The target is a PEP-CTERM sorting domain-containing protein from Pseudomonadota.

Target sequence: MFKKIAVATLLTGVAGIANAASLNYGWEDGVGTVLGSFNDDGMQYSNTDALAYSGNRALLIEDLSDQNTGTPQGYVAWVTGLADGDTVTAGFWAYDVSAGAAPSARIWGHYTTDDTDIESYAGSAGGNSTFSDGSGWSYLEYTWTFDSNGGERDGLVVESRFYDGGDAPTGAILIDDLSVTSSAGMITSPVPLPAAAWLFITGLAGVFGVRLRQRA

Starting minibinder sequence: VTDNDSPFRFSLDVDIRPRDPEKASRKLRRYLRRHGAKGVRELERKIAEGLREKATTLEEAFQVVQQAVDSFKDDWEHAGFRVTITWEVEPKDR

Here is the predicted structure of the unmutated complex.
């Protein structure tokens, strides 16, 4: 009894201690962009001072190709340590800088299987399918109820999307003032480590206009 | 199957192929053969259910289809495929 019950009791006791978490991130460090991305042929993510909702800086997402037919995903937060029924609410302000047909900024999410590998994709979590209205700054928000799929999933990635439908002209959106709250677990922001920051700076100085841009 | 009891009807044309045809393994091609048609039928059921449960306007119906299609493309693209979906949604005759 004590060994098997003690293990179950410890697990129950640990599960009974929930540590809510929150993150607010505004790209004000001047170097953060995204934690990762997917399906990003012709997409660029940069930290900009051209326009911001608050403060001086924002995330700029650019579609530099009129041929991208996939679902571009920029990872702006990663929540790990979640269990079935835990909730994550995330939101950010979006500004469509394009004079395009329709703004297509969205907030979306996907699951991960390994809390040490943000690339451990484990299915779409869905998101807010309402587009930004294209008239200045619009707030996008969604709440997920975490589905561990029988314990196979460990985390949730919060995505920002600039979805142009594949045939849209090139365009851009700005993202600012990310807010993430979670009933449990830990939230990782897109702030790079100091070593990663010097790589951006050194690469820009060393290969400016050639390698880091990969533009031609 | 597009039969549903909502005020909207829809159609899909789904093309799934390996993202890199020259590097596609027999395992990827077998996966597509085993799961492609079933996956599309599951997508159709999900859309029909979403239209029934969530859509009262054409704009809402468009959003239901788009969210389901986007989630389907996400999953298949992450599995190593390229997915192209042409779709329509329209009101049923009154």
């Amino acid at each position: 009894m004590f060994k098997k019950i003690a293990v179950a009791t410890l697990l129950t006791g640990v599960a009974g201690i929930a540590n809510a978490a929150s993150l607010n991130y505004g790209w004000e460090d001047g170097v953060g962009t995204v934690l990762g991305s997917f399906n990003d042929d012709g997409m660029q993510y940069s930290n900009t001072d051209a326009l911001a909702y608050s403060g001086n800086r924002a995330l700029l997402i650019e579609d530099l190709s009129d041929q991208n037919t996939g679902t571009p995903q920029g990872y702006v937060a990663w929540v790990t340590g979640l269990a079935d029924g835990d909730t994550v609410t995330a939101g950010f302000w979006a500004y469509d800088v394009s004079a395009g047909a329709a703004p297509s900024a969205r907030i979306w999410g996907h699951y991960t299987t390994d809390d040490t590998d943000i690339e451990s994709y484990a299915g779409s979590a869905g998101g807010n399918s309402t587009f930004s209205d294209g008239s200045g700054w619009s707030y996008l928000e969604y709440t997920w109820t975490f589905d561990s799929n029988g314990g196979e999933r460990d985390g949730l990635v919060v995505e920002s999307r600039f979805y142009d439908g594949g045939d849209a002209p090139t365009g851009a959106i700005l993202i600012d003032d990310l807010s993430v709250t979670s009933s449990a677990g830990m939230i990782t922001s897109p702030v790079p480590l100091p070593a990663a920051a010097w790589l951006f700076i050194t690469g820009l100085a060393g290969v400016f206009g050639v390698r880091l841009r990969q533009r031609a | 199957v597009t039969d549903n009891d909502s005020p909207f009807r829809f159609s899909l044309d789904v093309d799934i192929r390996p993202r890199d045809p020259e590097k596609a393994s027999r395992k990827l091609r077998r996966y597509l053969r085993r799961h492609g048609a079933k996956g599309v039928r599951e997508l159709e059921r999900k859309i029909a259910e979403g239209l029934r449960e969530k859509a009262t306007t054409l704009e809402e119906a468009f959003q239901v289809v788009q969210q389901a299609v986007d989630s389907f493309k996400d999953d298949w693209e992450h599995a190593g495929f390229r997915v192209t979906i042409t779709w329509e949604v329209e009101p049923k005759d009154r």

All structures and binding effects here were computed, not measured.

The first variant gave the binder arginine in place of Lys73, valine in place of Glu77 and proline in place of Arg82. Glu77 had rested against the target's Phe38 and hydrogen-bonded to its Asn39, while Lys73 and Arg82 grazed target Thr71 and Thr69, respectively. The variant ranked far lower than the start. No reliable complex emerged, perhaps because valine lost a hydrogen bond or proline disturbed the binder's second strand.

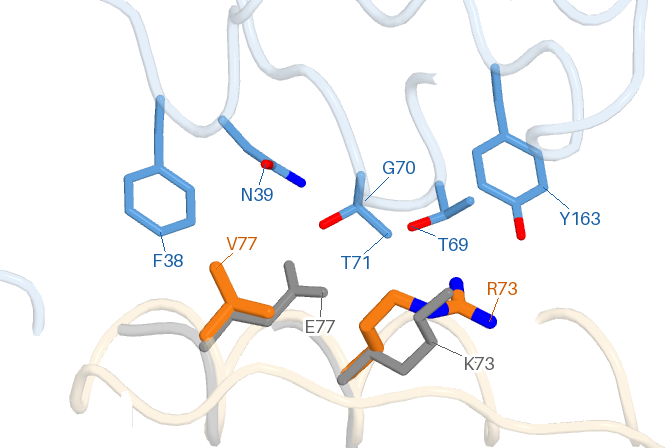
Valine in place of Glu77 and arginine in place of Lys73, overlaid on the earlier pose near target Phe38, Asn39 and Thr71, with old side chains gray, new ones orange and target residues blue. Only one of the repeated predictions is pictured each time, with dashes for its possible hydrogen bonds; only those that persist from model to model count as bonds in the text.

Next came leucine in place of Gln63, glutamate in place of Asp75 and serine in place of Glu77. Gln63 had brushed target Ser129 and Thr130, and Asp75 had hydrogen-bonded to target Tyr121 and the Ser124 backbone. The calculation strongly disfavored this combination and left its placement uncertain, so no single swap could be blamed.

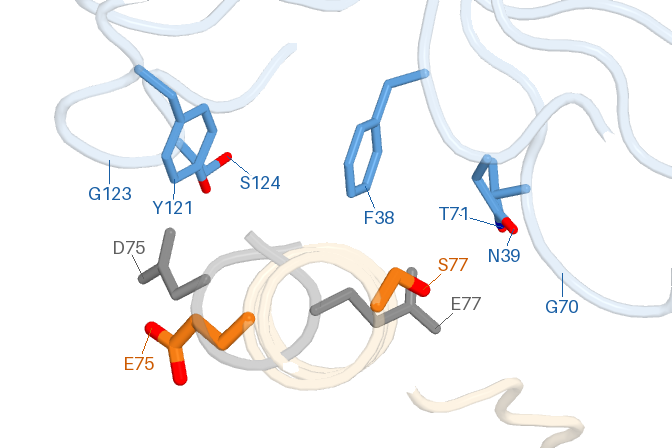
Serine in place of Glu77 and glutamate in place of Asp75, near target Phe38, Asn39, Tyr121 and Ser124.

The third variant carried asparagine in place of Gln63 and aspartate in place of Gln66, which had leaned on target Arg106. It was predicted to bind far better and became the best design so far. Asn63 made no lasting contact, but Asp66 formed a salt bridge with Arg106. Elsewhere, binder Asp70, Lys73 and His78 gained contacts with target Arg161, Thr71 and Gln73, respectively. Charge pairing plausibly helped, although the swaps were not tested separately. Both were carried forward.

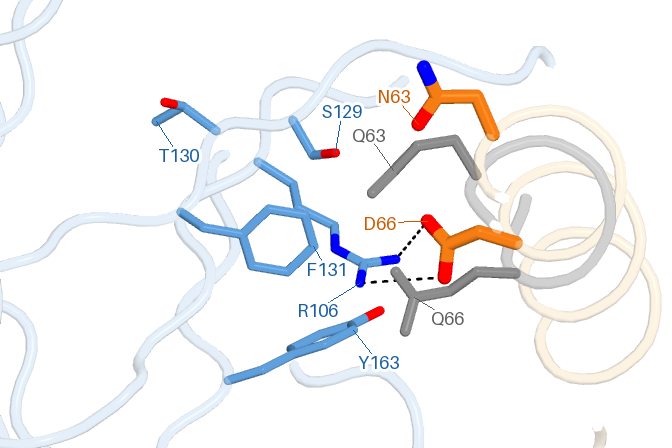
Aspartate in place of Gln66 and asparagine in place of Gln63, near target Arg106, Ser129 and Thr130.

That design then received tyrosine in place of Ser71, valine in place of Glu77 and tyrosine in place of His78. On the target, the serine had hydrogen-bonded to Ser124, the glutamate to Asn39 and the Thr71 backbone, and the histidine to Gln73 while lying against Phe38 and Tyr121. The swaps were predicted to weaken binding greatly. No dependable arrangement was found; two bulkier rings may have crowded the interface.

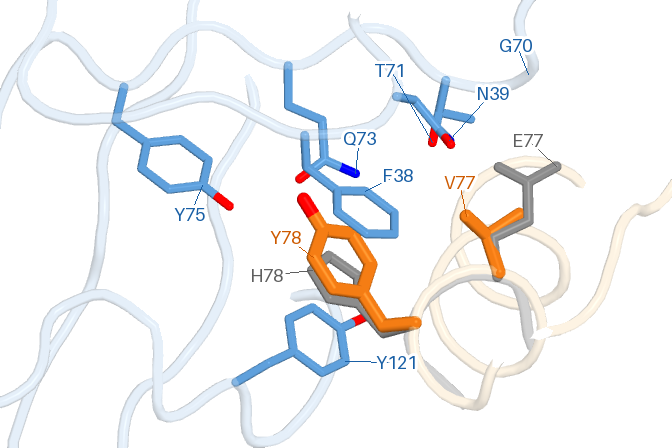
Tyrosine in place of His78 and valine in place of Glu77, overlaid on the earlier pose near target Phe38, Asn39 and Tyr121.

Another variant combined glutamine in place of Arg19, arginine in place of Asp75 and tryptophan in place of Glu77. Arg19, in a binder loop, had shared target Asn39 with Glu77 as a hydrogen-bond partner. This variant ranked far below the best design so far and could not be placed reliably. Possibly the much larger side chains at 75 and 77 could not reproduce the acids' hydrogen bonds.

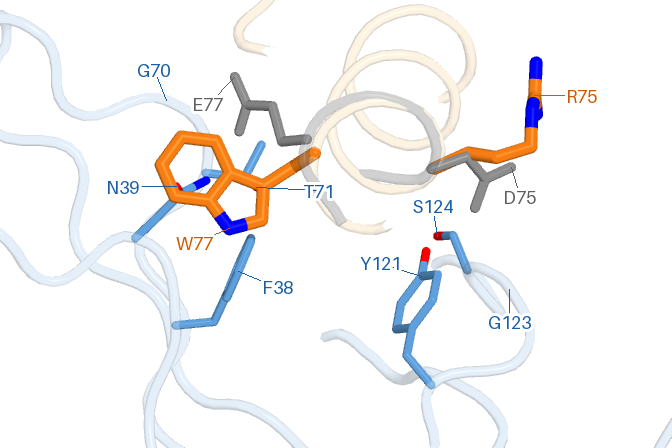
Tryptophan in place of Glu77 and arginine in place of Asp75, overlaid on the earlier pose near target Asn39, Tyr121 and Ser124.

Glycine in place of Asp66, arginine in place of Lys73 and phenylalanine in place of His78 changed residues that had touched target Arg106, Thr71 and the Phe38 and Tyr121 rings, respectively. Together they were predicted to destabilize the complex severely, leaving no trustworthy contacts to inspect. Glycine cannot form a salt bridge and tends to loosen helices, which may have contributed.

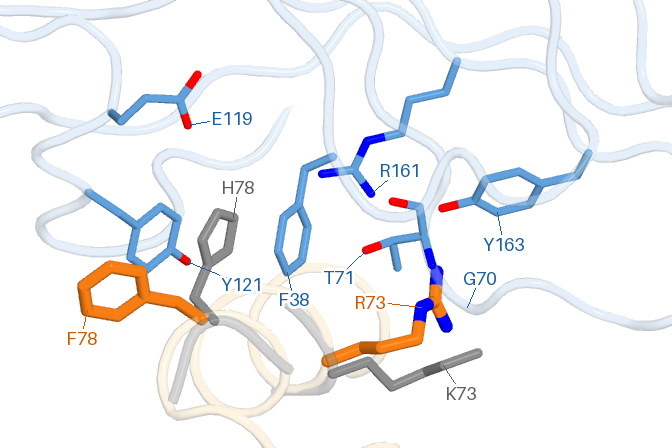
Phenylalanine in place of His78 and arginine in place of Lys73, overlaid on the earlier pose near target Phe38, Thr71 and Tyr121.

The seventh variant had alanine in place of Asp70 and threonine in place of Asp75. Asp70 had formed salt bridges with target Arg106 and Arg161 and touched its Trp108 and Tyr163. Predicted binding was much worse, and the binder's position was unresolved. Alanine probably left that patch poorly covered, while threonine may have missed Asp75's hydrogen bonds.

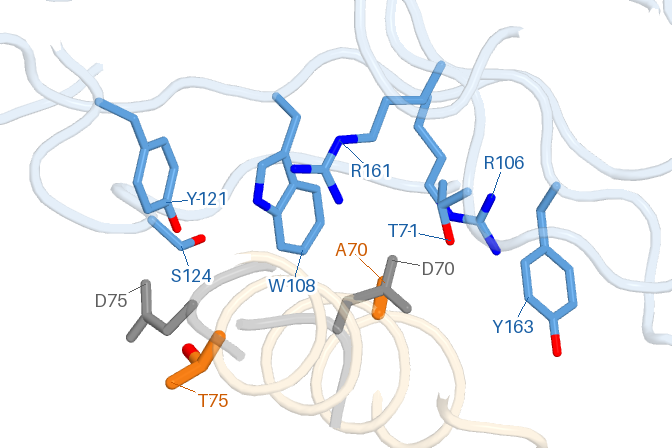
Alanine in place of Asp70 and threonine in place of Asp75, near target Arg106, Trp108, Tyr121 and Arg161.

Then came lysine in place of Arg19, aspartate in place of Glu60 and glutamine in place of Glu77. Glu60 had no persistent partner, whereas the other two had bonded to target Asn39. The variant ranked about the same and was not kept. Lys19 and Asp60 made no lasting contact, but Gln77 hydrogen-bonded to target Thr71, suggesting that position 77 could manage without a charge.

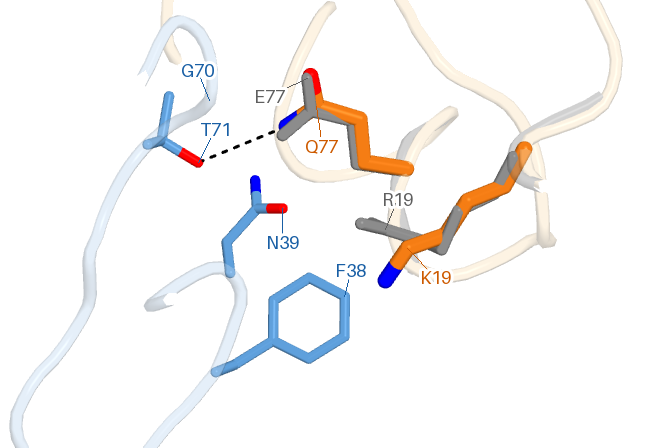
Glutamine in place of Glu77 and lysine in place of Arg19, near target Asn39 and Thr71.

Asparagine in place of Asp66, glutamine in place of Ser71 and serine in place of Glu77 altered the partners of target Arg106, Ser124 and Asn39. The set was heavily disfavored by the calculation, with no convincing bound structure. Lost charge at 66, added bulk at 71 or shorter reach at 77 could each have mattered.

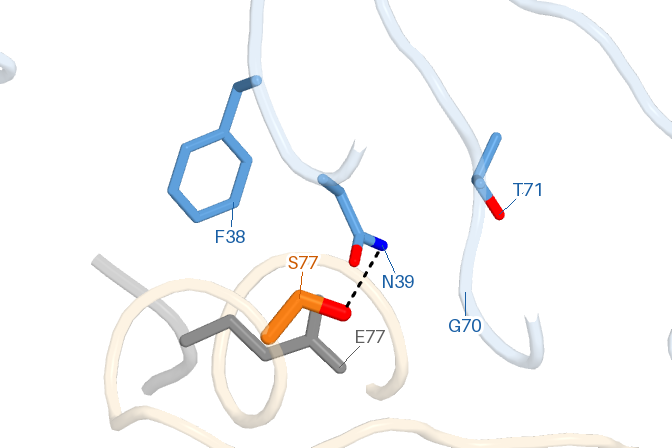
Serine in place of Glu77, near target Phe38, Asn39 and Thr71.

The tenth variant had only aspartate in place of Ser71, the hydrogen-bond partner of target Ser124. It ranked far lower. Yet Asp71 kept that bond, and binder Lys73 gained one to the target's Thr69 backbone, so the contacts did not explain the drop. Partly burying a charge here may have been costly.

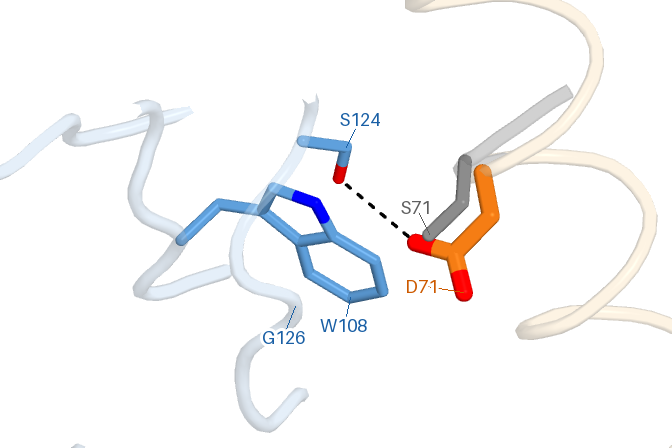
Aspartate in place of Ser71, near target Trp108, Ser124 and Gly126.

Lysine in place of Asp66 was then paired with glutamine in place of Glu77, at the contacts with target Arg106 and Asn39. The pair was predicted to weaken binding sharply and gave no credible complex. Since Gln77 had been tolerated earlier, repulsion between Lys66 and the target's arginine was the likelier cause.

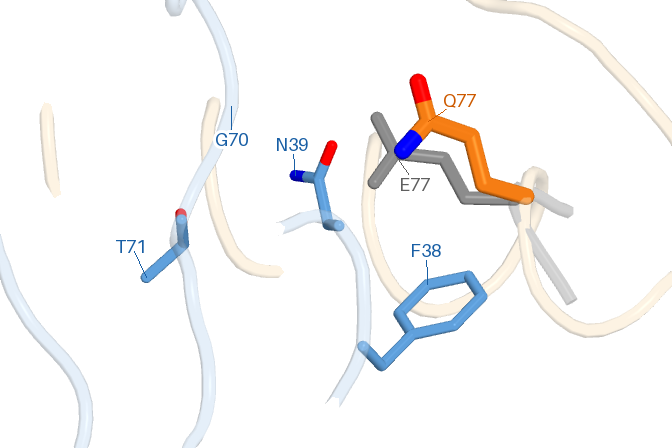
Glutamine in place of Glu77, near target Phe38, Asn39 and Thr71.

The next swap was glutamate in place of Asp74, which had paired with target Arg161 and hydrogen-bonded to its Thr71, Gln73, Trp108 and Ser124. This was predicted to strengthen binding, giving a new best design so far. Glu74 kept the salt bridge and the bonds to Trp108 and Ser124, and lay against target Gln73 and Tyr121, while binder Glu77 settled against target Thr71. The added packing apparently outweighed a close approach to the target's like-charged Glu159.

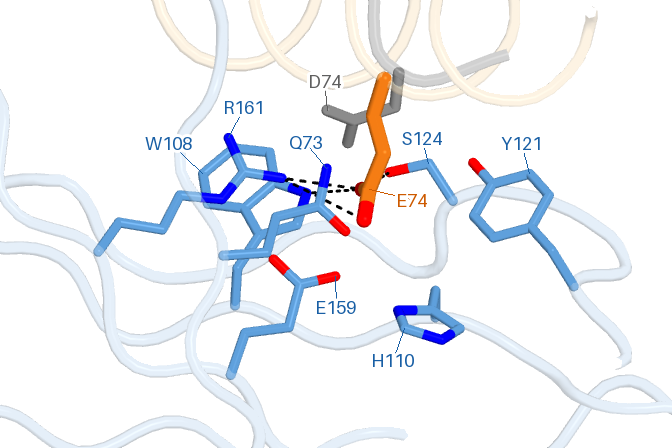
Glutamate in place of Asp74, near target Trp108, Tyr121, Glu159 and Arg161.

Aspartate in place of Glu74 reversed that swap, alongside glutamine in place of Arg94, a loop residue without a regular target partner. The variant ranked lower, so Glu74 stayed. Asp74 resumed its former contacts, binder Glu77 lost its packing against target Thr71, and Gln94 engaged nothing consistently. The shorter acid was therefore the probable cause.

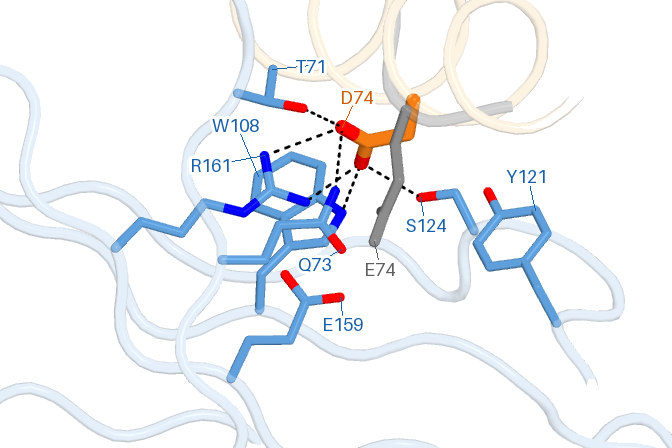
Aspartate in place of Glu74, near target Thr71, Trp108, Ser124 and Arg161.

A further variant combined lysine in place of Arg19, tryptophan in place of Asp70 and aspartate in place of Glu74. Arg19 had by then only skimmed target Phe38 and Asn39; both acids had paired with target Arg161, and Asp70 also with Arg106. The variant was predicted to bind better, and all three swaps were kept.

Trp70 gave up the salt bridges and lay against target Thr71, Trp108 and Tyr163. Asp74 held target Trp108 and Arg161, and Lys19 just reached Asn39. Binder Asp66 and Gln67 gained contacts with target Ser129, and Glu77 with Phe38, although some contacts elsewhere were lost. Aromatic packing by Trp70 was a plausible explanation, but no variant isolated it.

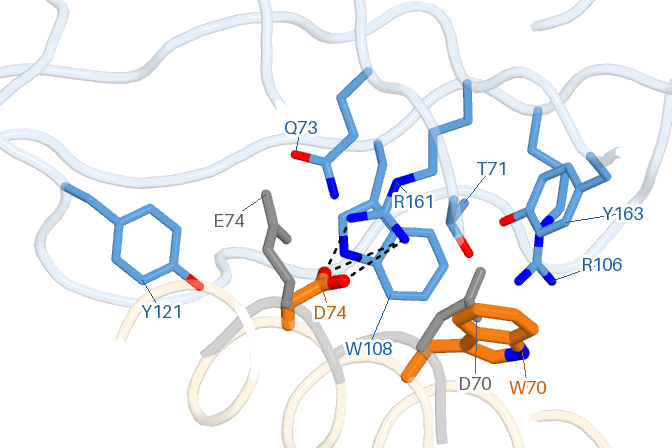
Aspartate in place of Glu74 and tryptophan in place of Asp70, near target Thr71, Trp108, Arg161 and Tyr163.

Leucine in place of Asp74 and aspartate in place of His78 changed the residues meeting the target's Trp108 and Arg161, and its Phe38 and Tyr121. The calculation strongly disfavored them and produced no reliable placement. Leucine could not keep the salt bridge, and aspartate probably suited the aromatic patch poorly.

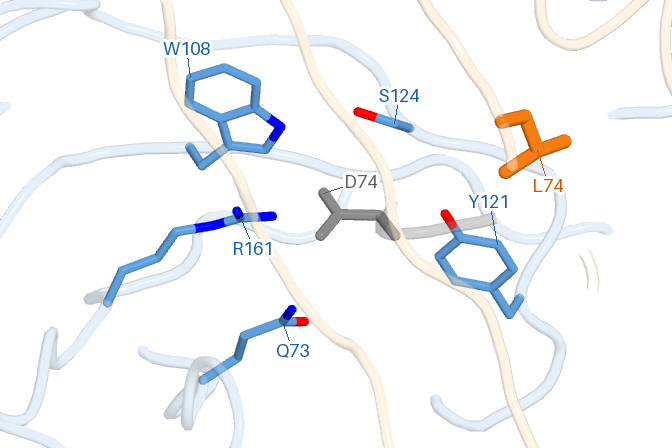
Leucine in place of Asp74, overlaid on the earlier pose near target Trp108 and Arg161.

The best design overall carried Lys19, Asn63, Asp66 and Trp70, and ranked far higher than the start.

Its sequence: VTDNDSPFRFSLDVDIRPKDPEKASRKLRRYLRRHGAKGVRELERKIAEGLREKATTLEEAFNVVDQAVWSFKDDWEHAGFRVTITWEVEPKDR

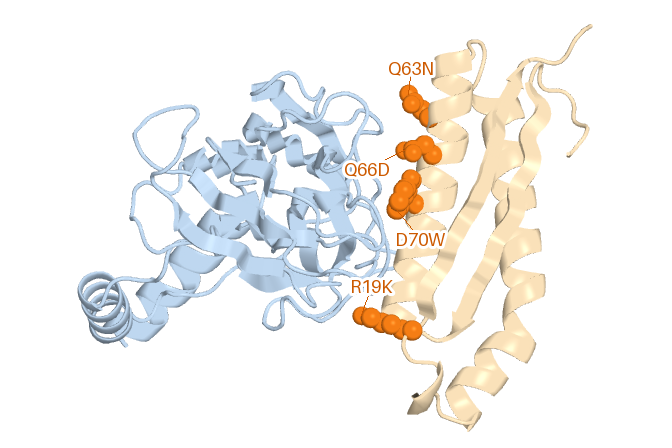
The whole final complex, with the target pale blue, the binder pale orange and side chains that differ from the start as orange spheres.

The predictions favored an interface carried by the binder's second helix, with acids at 66 and 74 facing target Arg106 and Arg161. Glutamate outranked aspartate at 74 when position 70 was aspartate, but was untested beside tryptophan. The best design set Trp70 against target Trp108 and Tyr163, with binder Gln67 also touching Trp108. It retained a small, neutral Ser71 for target Ser124, Asp75 for target Tyr121 and the Ser124 backbone, and the His78 ring for target Phe38 and Tyr121. Position 77 appeared to suit a long polar side chain, glutamate or glutamine.

The clearest swap to avoid was aspartate at 71. Bulk at 71, loss of the acid at 66 or 74, alanine at 70 and replacements of Asp75 or His78 were also disfavored, though only in combination with other swaps.